Design review of a minibinder against a DNA-binding protein from Bacilli

Target sequence, possibly one domain of the protein: MKFELEASDLEKITNDVIANVSAALIPKIEEMFMVISSQDELLTKKQVYENILKCTAATADELYFNRPDFPTLDLPSLPGVPRQHKRYSRKAVEAWIAANTKGRP

Starting binder, 93 residues: SNGDDGDAEEKMNDRRINRKFGELDASIDELAAAKKAGASSLRVIALILKTYAKFEALAAFFFGMPLTTRLKKKIKSLFVKHVRKFFRVLKSQ

Modelled complex:
Amino acid sequence: MKFELEASDLEKITNDVIANVSAALIPKIEEMFMVISSQDELLTKKQVYENILKCTAATADELYFNRPDFPTLDLPSLPGVPRQHKRYSRKAVEAWIAANTKGRP
Amino acid sequence: SNGDDGDAEEKMNDRRINRKFGELDASIDELAAAKKAGASSLRVIALILKTYAKFEALAAFFFGMPLTTRLKKKIKSLFVKHVRKFFRVLKSQ
Repeated sequence: MKFELEASDLEKITNDVIANVSAALIPKIEEMFMVISSQDELLTKKQVYENILKCTAATADELYFNRPDFPTLDLPSLPGVPRQHKRYSRKAVEAWIAANTKGRP
Repeated sequence: SNGDDGDAEEKMNDRRINRKFGELDASIDELAAAKKAGASSLRVIALILKTYAKFEALAAFFFGMPLTTRLKKKIKSLFVKHVRKFFRVLKSQ
């Protein structure tokens, strides 16, 4: 006997696949949104001193950015861009601030 | 400063996001075209699963990618857009 799926069997299988894929996709979308929302932010120097430190660039350099323990993100040079500006992890900067809020030695 | 390297990295990641969602969009279009052409049920099922696998892979692709607030919003918006498109194609006919 030649094994052959009837058209009604194939339609049922197709509908089941559609239902299962649709049901599986919704929680995957929610997971993706959680992953993206929890990703750290990369900040420019300006964003750090204006929005987090709330001081001038000159003050931020003197008190924060020039400190050897202030967190920076070292990024490799990009092709065709000979100068690399530093970036700052929001999470790292906020953690550094929290660690230094009790007064410093 | 001039020639802001932060803009260059954001532009590179913007292009990567566009490319990845472009691949997903092409997969959805392939499924839609196959359904319109009356492709076999097995071909249609394979394209559904291929497209789902591309959705599933996106979370891993973006995991650990350093993102600006703008790009986070863009990714979420593109995700919603393509999910709606995929569901519309799944329900067609």

The site is mainly a hydrophobic helical surface running from target T14 to I36, with a charged K28 partway along and a loop around Q39 to L43 beyond it. The binder covers it with its second and third helices and the loop between them, while its N-terminal region reaches target L78, Q84 and H85. All structures and outcomes here are model predictions, not experimental results. Each variant is built on the template, the best design so far, and edits always name binder residues.

E9K/F79R is predicted to harm binding. Binder F79, in helix 3, lies against target I29, M32 and F33, whereas E9, in helix 1, only grazes target L75 and L78. The variant cannot be placed reliably. A charge in that hydrophobic patch is the likelier cause, though neither edit is tested alone.

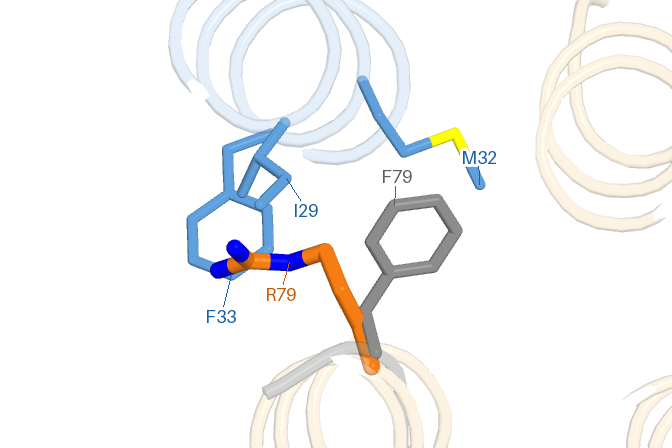
F79R laid onto the earlier pose near target I29, M32 and F33, with the old side chain gray, the new one orange and target residues blue. Dashes in these pictures mark polar contacts in a single prediction; the discussion ignores those that don't recur across predictions.

In the G64N variant, modelled recognition of the target is intact. The loop glycine brushes target Q39, while asparagine finds no lasting partner, and binder I75 loses target I36. With no clear gain, the template stays.

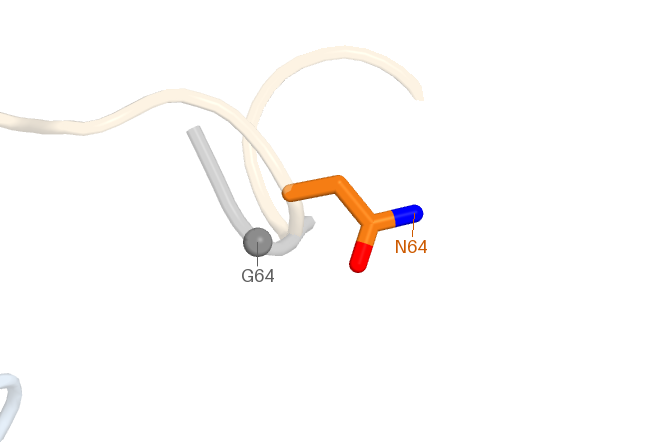
G64N, with the old binder laid onto the new pose and no target residue close enough to draw.

With Y52D, predicted affinity increases relative to the template. In helix 2, tyrosine rests against target V21, A24 and L25. Aspartate keeps V21 and forms a salt bridge with target K28, which plausibly repays the lost hydrophobic surface. Binder F55 also moves from target L25 to K28. Y52D is carried forward.

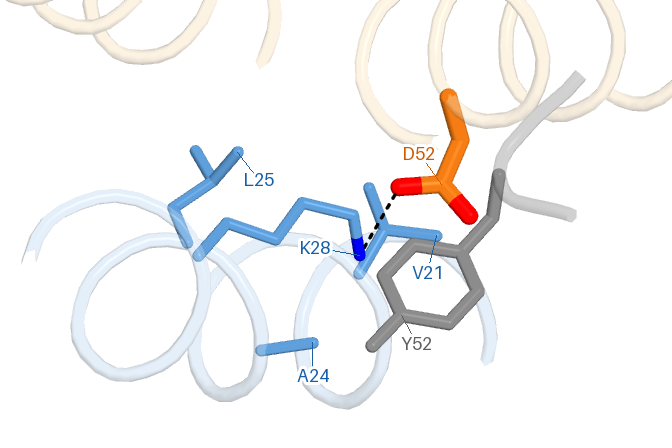
Y52D with target V21, A24, L25 and K28.

For computed binding, D7Q/L67M is harmful. Glutamine gives up the salt bridge from binder D7, in helix 1, to target K46, while methionine in the loop merely exchanges one set of glancing contacts for another. The lost charge pair may be responsible, but the edits are not separated.

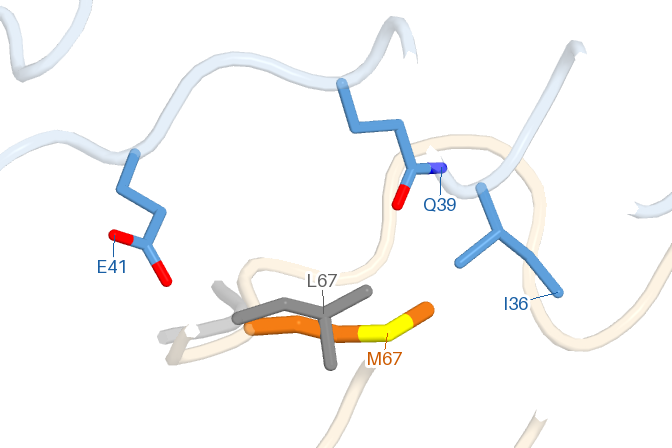
L67M with target I36, Q39 and E41.

In the N2Q/L67H variant, predicted recognition is far poorer, and no dependable pose emerges. Binder N2 has no regular partner, while L67 skims target I36, E41, L42 and L43. Polar histidine may suit this partly hydrophobic spot badly or disturb the loop, although such light contacts hardly explain so large a loss.

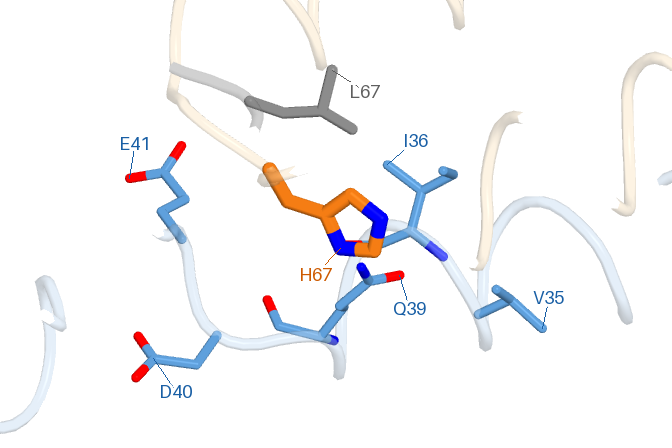
L67H laid onto the earlier pose, with target V35, I36, Q39, D40 and E41.

With P66Y, expected affinity falls below the template's. Tyrosine meets target L42 just as the loop proline does, but elsewhere binder F55 and F79 lose target K28, and binder F62 loses target M32. Other hydrophobic contacts form, so the cost seems to come from a resettling of the interface.

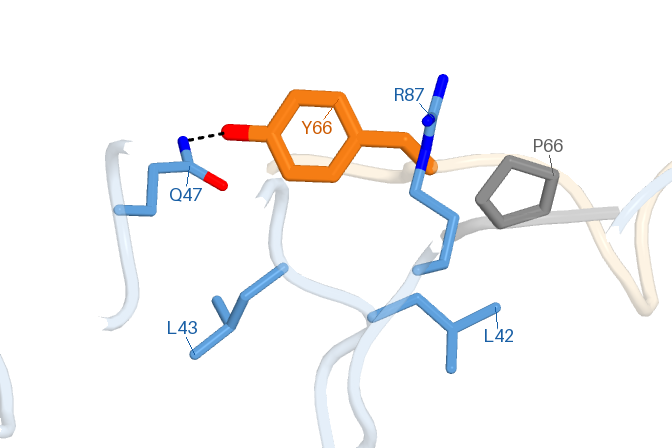
P66Y with target L42, L43, Q47 and R87.

V80F is modelled as harmful to binding. In helix 3, valine contacts target F33, and phenylalanine extends to I26 and I29 as well. However, binder F62 loses target M32 and binder P66 loses target L42. The larger ring may gain local contact by wedging other parts away.

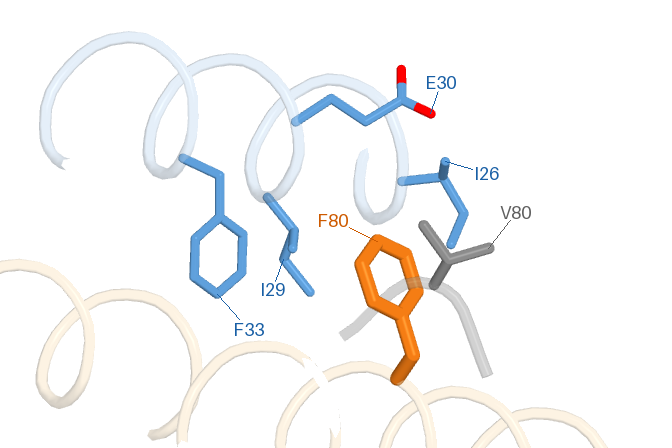
V80F with target I26, I29, E30 and F33.

In the E56V variant, computed recognition is poorer. Binder E56, in helix 2, forms a salt bridge with target K28, which valine only brushes. The edit also removes a like charge near target E31, but that relief apparently does not make up for the bridge.

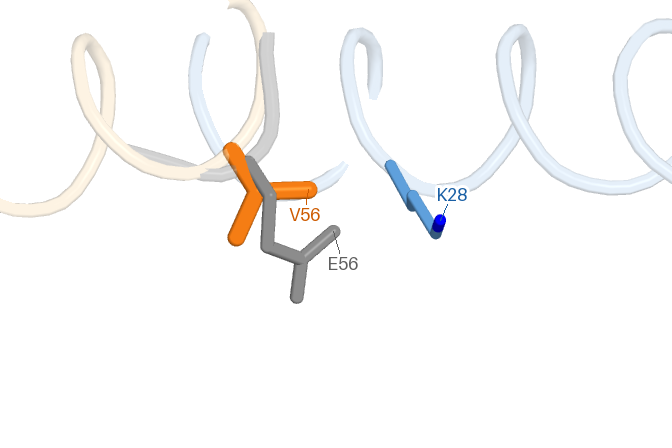
E56V with target K28.

With F63K/K72R, predicted affinity rises above the template's. In helix 3, arginine preserves lysine's hydrogen bonds to the backbone of target I36 and Q39, and its contacts with I36 and E41. At the end of helix 2, binder K63 lightly meets target V35 and Q39, where phenylalanine grazes only Q39. These contacts do not explain the gain or assign it to either edit. Both join the template.

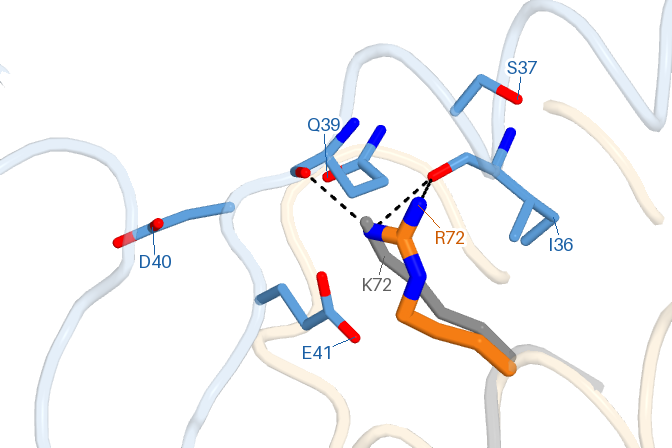
K72R, with the old binder laid onto the new pose, beside target I36, S37, Q39, D40 and E41.

P66Y on this template is predicted to harm binding. Proline's contact with target L42 disappears, and tyrosine makes only a passing approach to target S89, apparently a poor exchange.

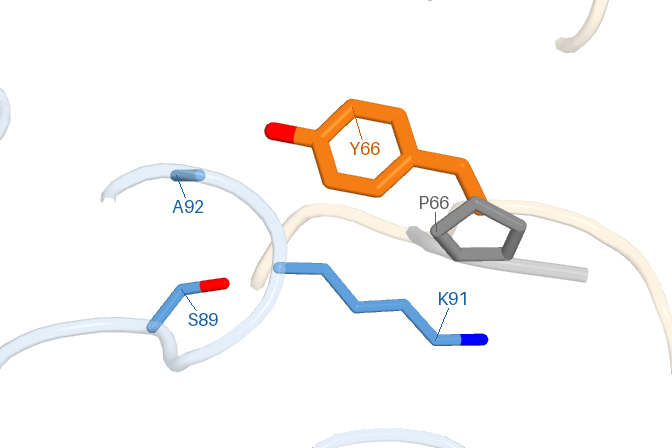
P66Y, with the old binder laid onto the new pose, beside target S89, K91 and A92.

In the S41E variant, modelled recognition is about the same. Glutamate in helix 2 keeps serine's contact with target L10 and adds a hydrogen bond to target T14. At the edge of the site, such a bond may offer little over bonding to water. The edit is not kept.

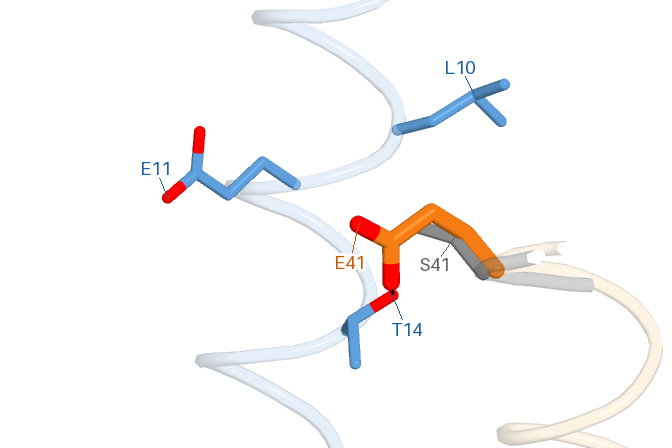
S41E with target L10, E11 and T14.

With V44F/R72S, computed affinity decreases. Phenylalanine in helix 2 sits more fully against target T14 than valine does, but serine loses arginine's hydrogen bonds to the backbone of target I36 and Q39. The pose shifts, and binder D52 loses its bridge to target K28. Serine's short reach is a plausible cause, though the added bulk at 44 may contribute.

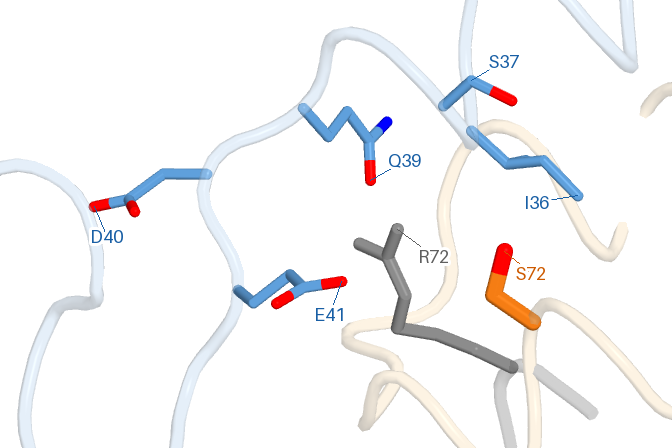
R72S with target I36, S37, Q39, D40 and E41.

For predicted binding, E9A/F55S is inconsequential. Alanine drops a faint contact with target L75, and serine still meets target K28 as phenylalanine does. The ring at binder position 55 seems dispensable in this pose. The template is unchanged.

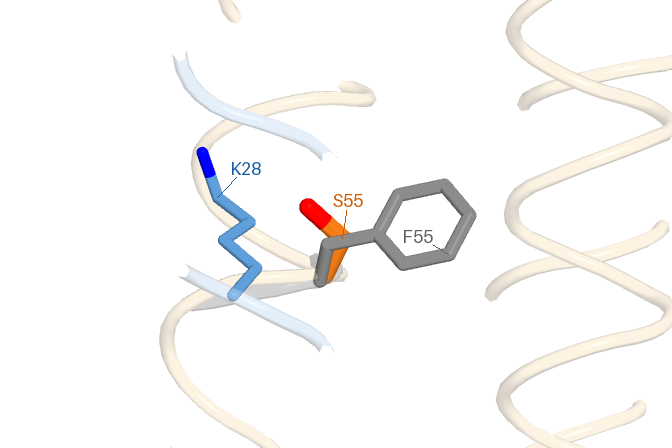
F55S with target K28.

In the M65P variant, expected recognition is poorer. Both loop residues only graze target Q39, yet binder D52 loses target V21 and binder F55 loses target K28, while binder P66 gains target D40. Proline restricts the backbone, so it may act by altering how the neighbouring helix sits.

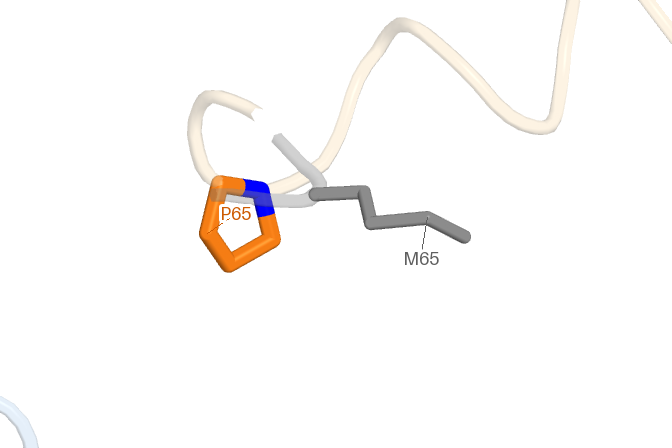
M65P, with the old binder laid onto the new pose and no target residue close enough to draw.

With M65P/P66Y, predicted affinity increases, although each edit alone lowers it on this same template. Neither new residue holds a consistent target contact. The pose shifts: binder F55, A59 and F62 gain target L25, K28 and V35 respectively, and binder D52 gives up its salt bridge. Moving the proline back one position may permit a loop shape that neither adjacent prolines nor their absence favors. Both edits are carried forward.

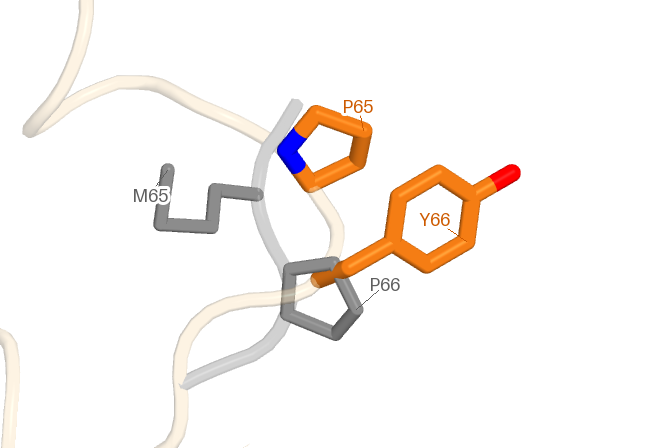
M65P/P66Y, with the old binder laid onto the new pose and no target residue close enough to draw.

K63R/V83D is computed to be very harmful to binding, leaving no reliable pose. Binder V83, in helix 3, nestles against target L25, I29 and P76, and binder K63 now forms a salt bridge with target E31. Arginine retains that positive charge, so burying aspartate among hydrophobic residues is the more probable cause, though it is not isolated.

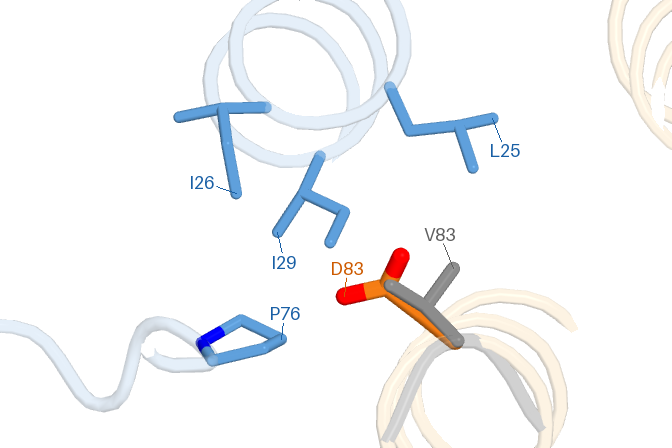
V83D laid onto the earlier pose, with target L25, I26, I29 and P76.

In the G64N variant of the current template, modelled recognition is better. Glycine has no stable partner here, and asparagine just reaches target L78. Further away, binder D4 gains a hydrogen bond to target H85, and binder D5 gains contact with target K45 and a backbone hydrogen bond with K46. The rebuilt loop may be why a previously neutral edit now helps. G64N joins the template.

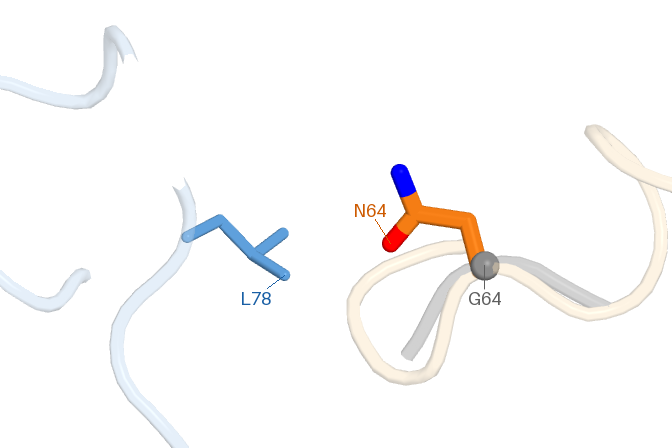
G64N, with the old binder laid onto the new pose, beside target L78.

With L49I, predicted affinity roughly matches the template's. In helix 2, isoleucine loses leucine's contact with target V17. Binder E9 gains a hydrogen bond to the backbone of target H85, while binder Y66 loses one to target Q84, so the changes may offset each other. The edit is not kept.

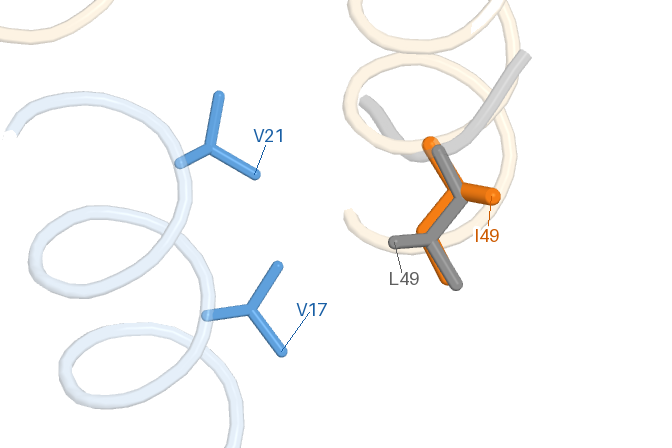
L49I with target V17 and V21.

The best design carries Y52D/F63K/G64N/M65P/P66Y/K72R. Its interface is modelled with confidence, and it is predicted to bind far better than the starting binder.

Final sequence: SNGDDGDAEEKMNDRRINRKFGELDASIDELAAAKKAGASSLRVIALILKTDAKFEALAAFFKNPYLTTRLRKKIKSLFVKHVRKFFRVLKSQ

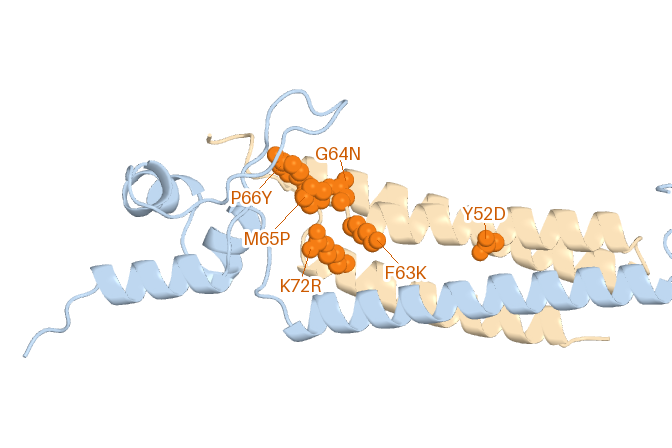
The whole final complex, with the target pale blue, the binder pale orange and side chains that differ from the start as orange spheres.

The predictions favor a hydrophobic face along the target's surface from I18 to I36, supplied by binder I48, F62, F79, V80, V83, F86, F87 and L90. Valine suits position 80 better than phenylalanine. Charges at 79 and 83 are best avoided, although both come paired with another edit. Around this face, the predictions favor complementary charge: binder D7, E9 and K63 pair with target K46, R87 and E31 respectively. Acidic residues at binder 52 and 56 are favored while they bridge to target K28, and a long basic residue at 72 appears useful for reaching the target backbone, but these interactions belong to the earlier pose.

In the binder loop, the predictions favor N64, P65 and Y66 together, with the tyrosine finally lying against target L75, P76, L78, Q84 and R87 and offering both a ring and hydrogen bonds. Leucine is the safer choice at binder 67, since both variants that replace it fare worse. M65P and P66Y are favored only as a pair, so avoid introducing either without the other.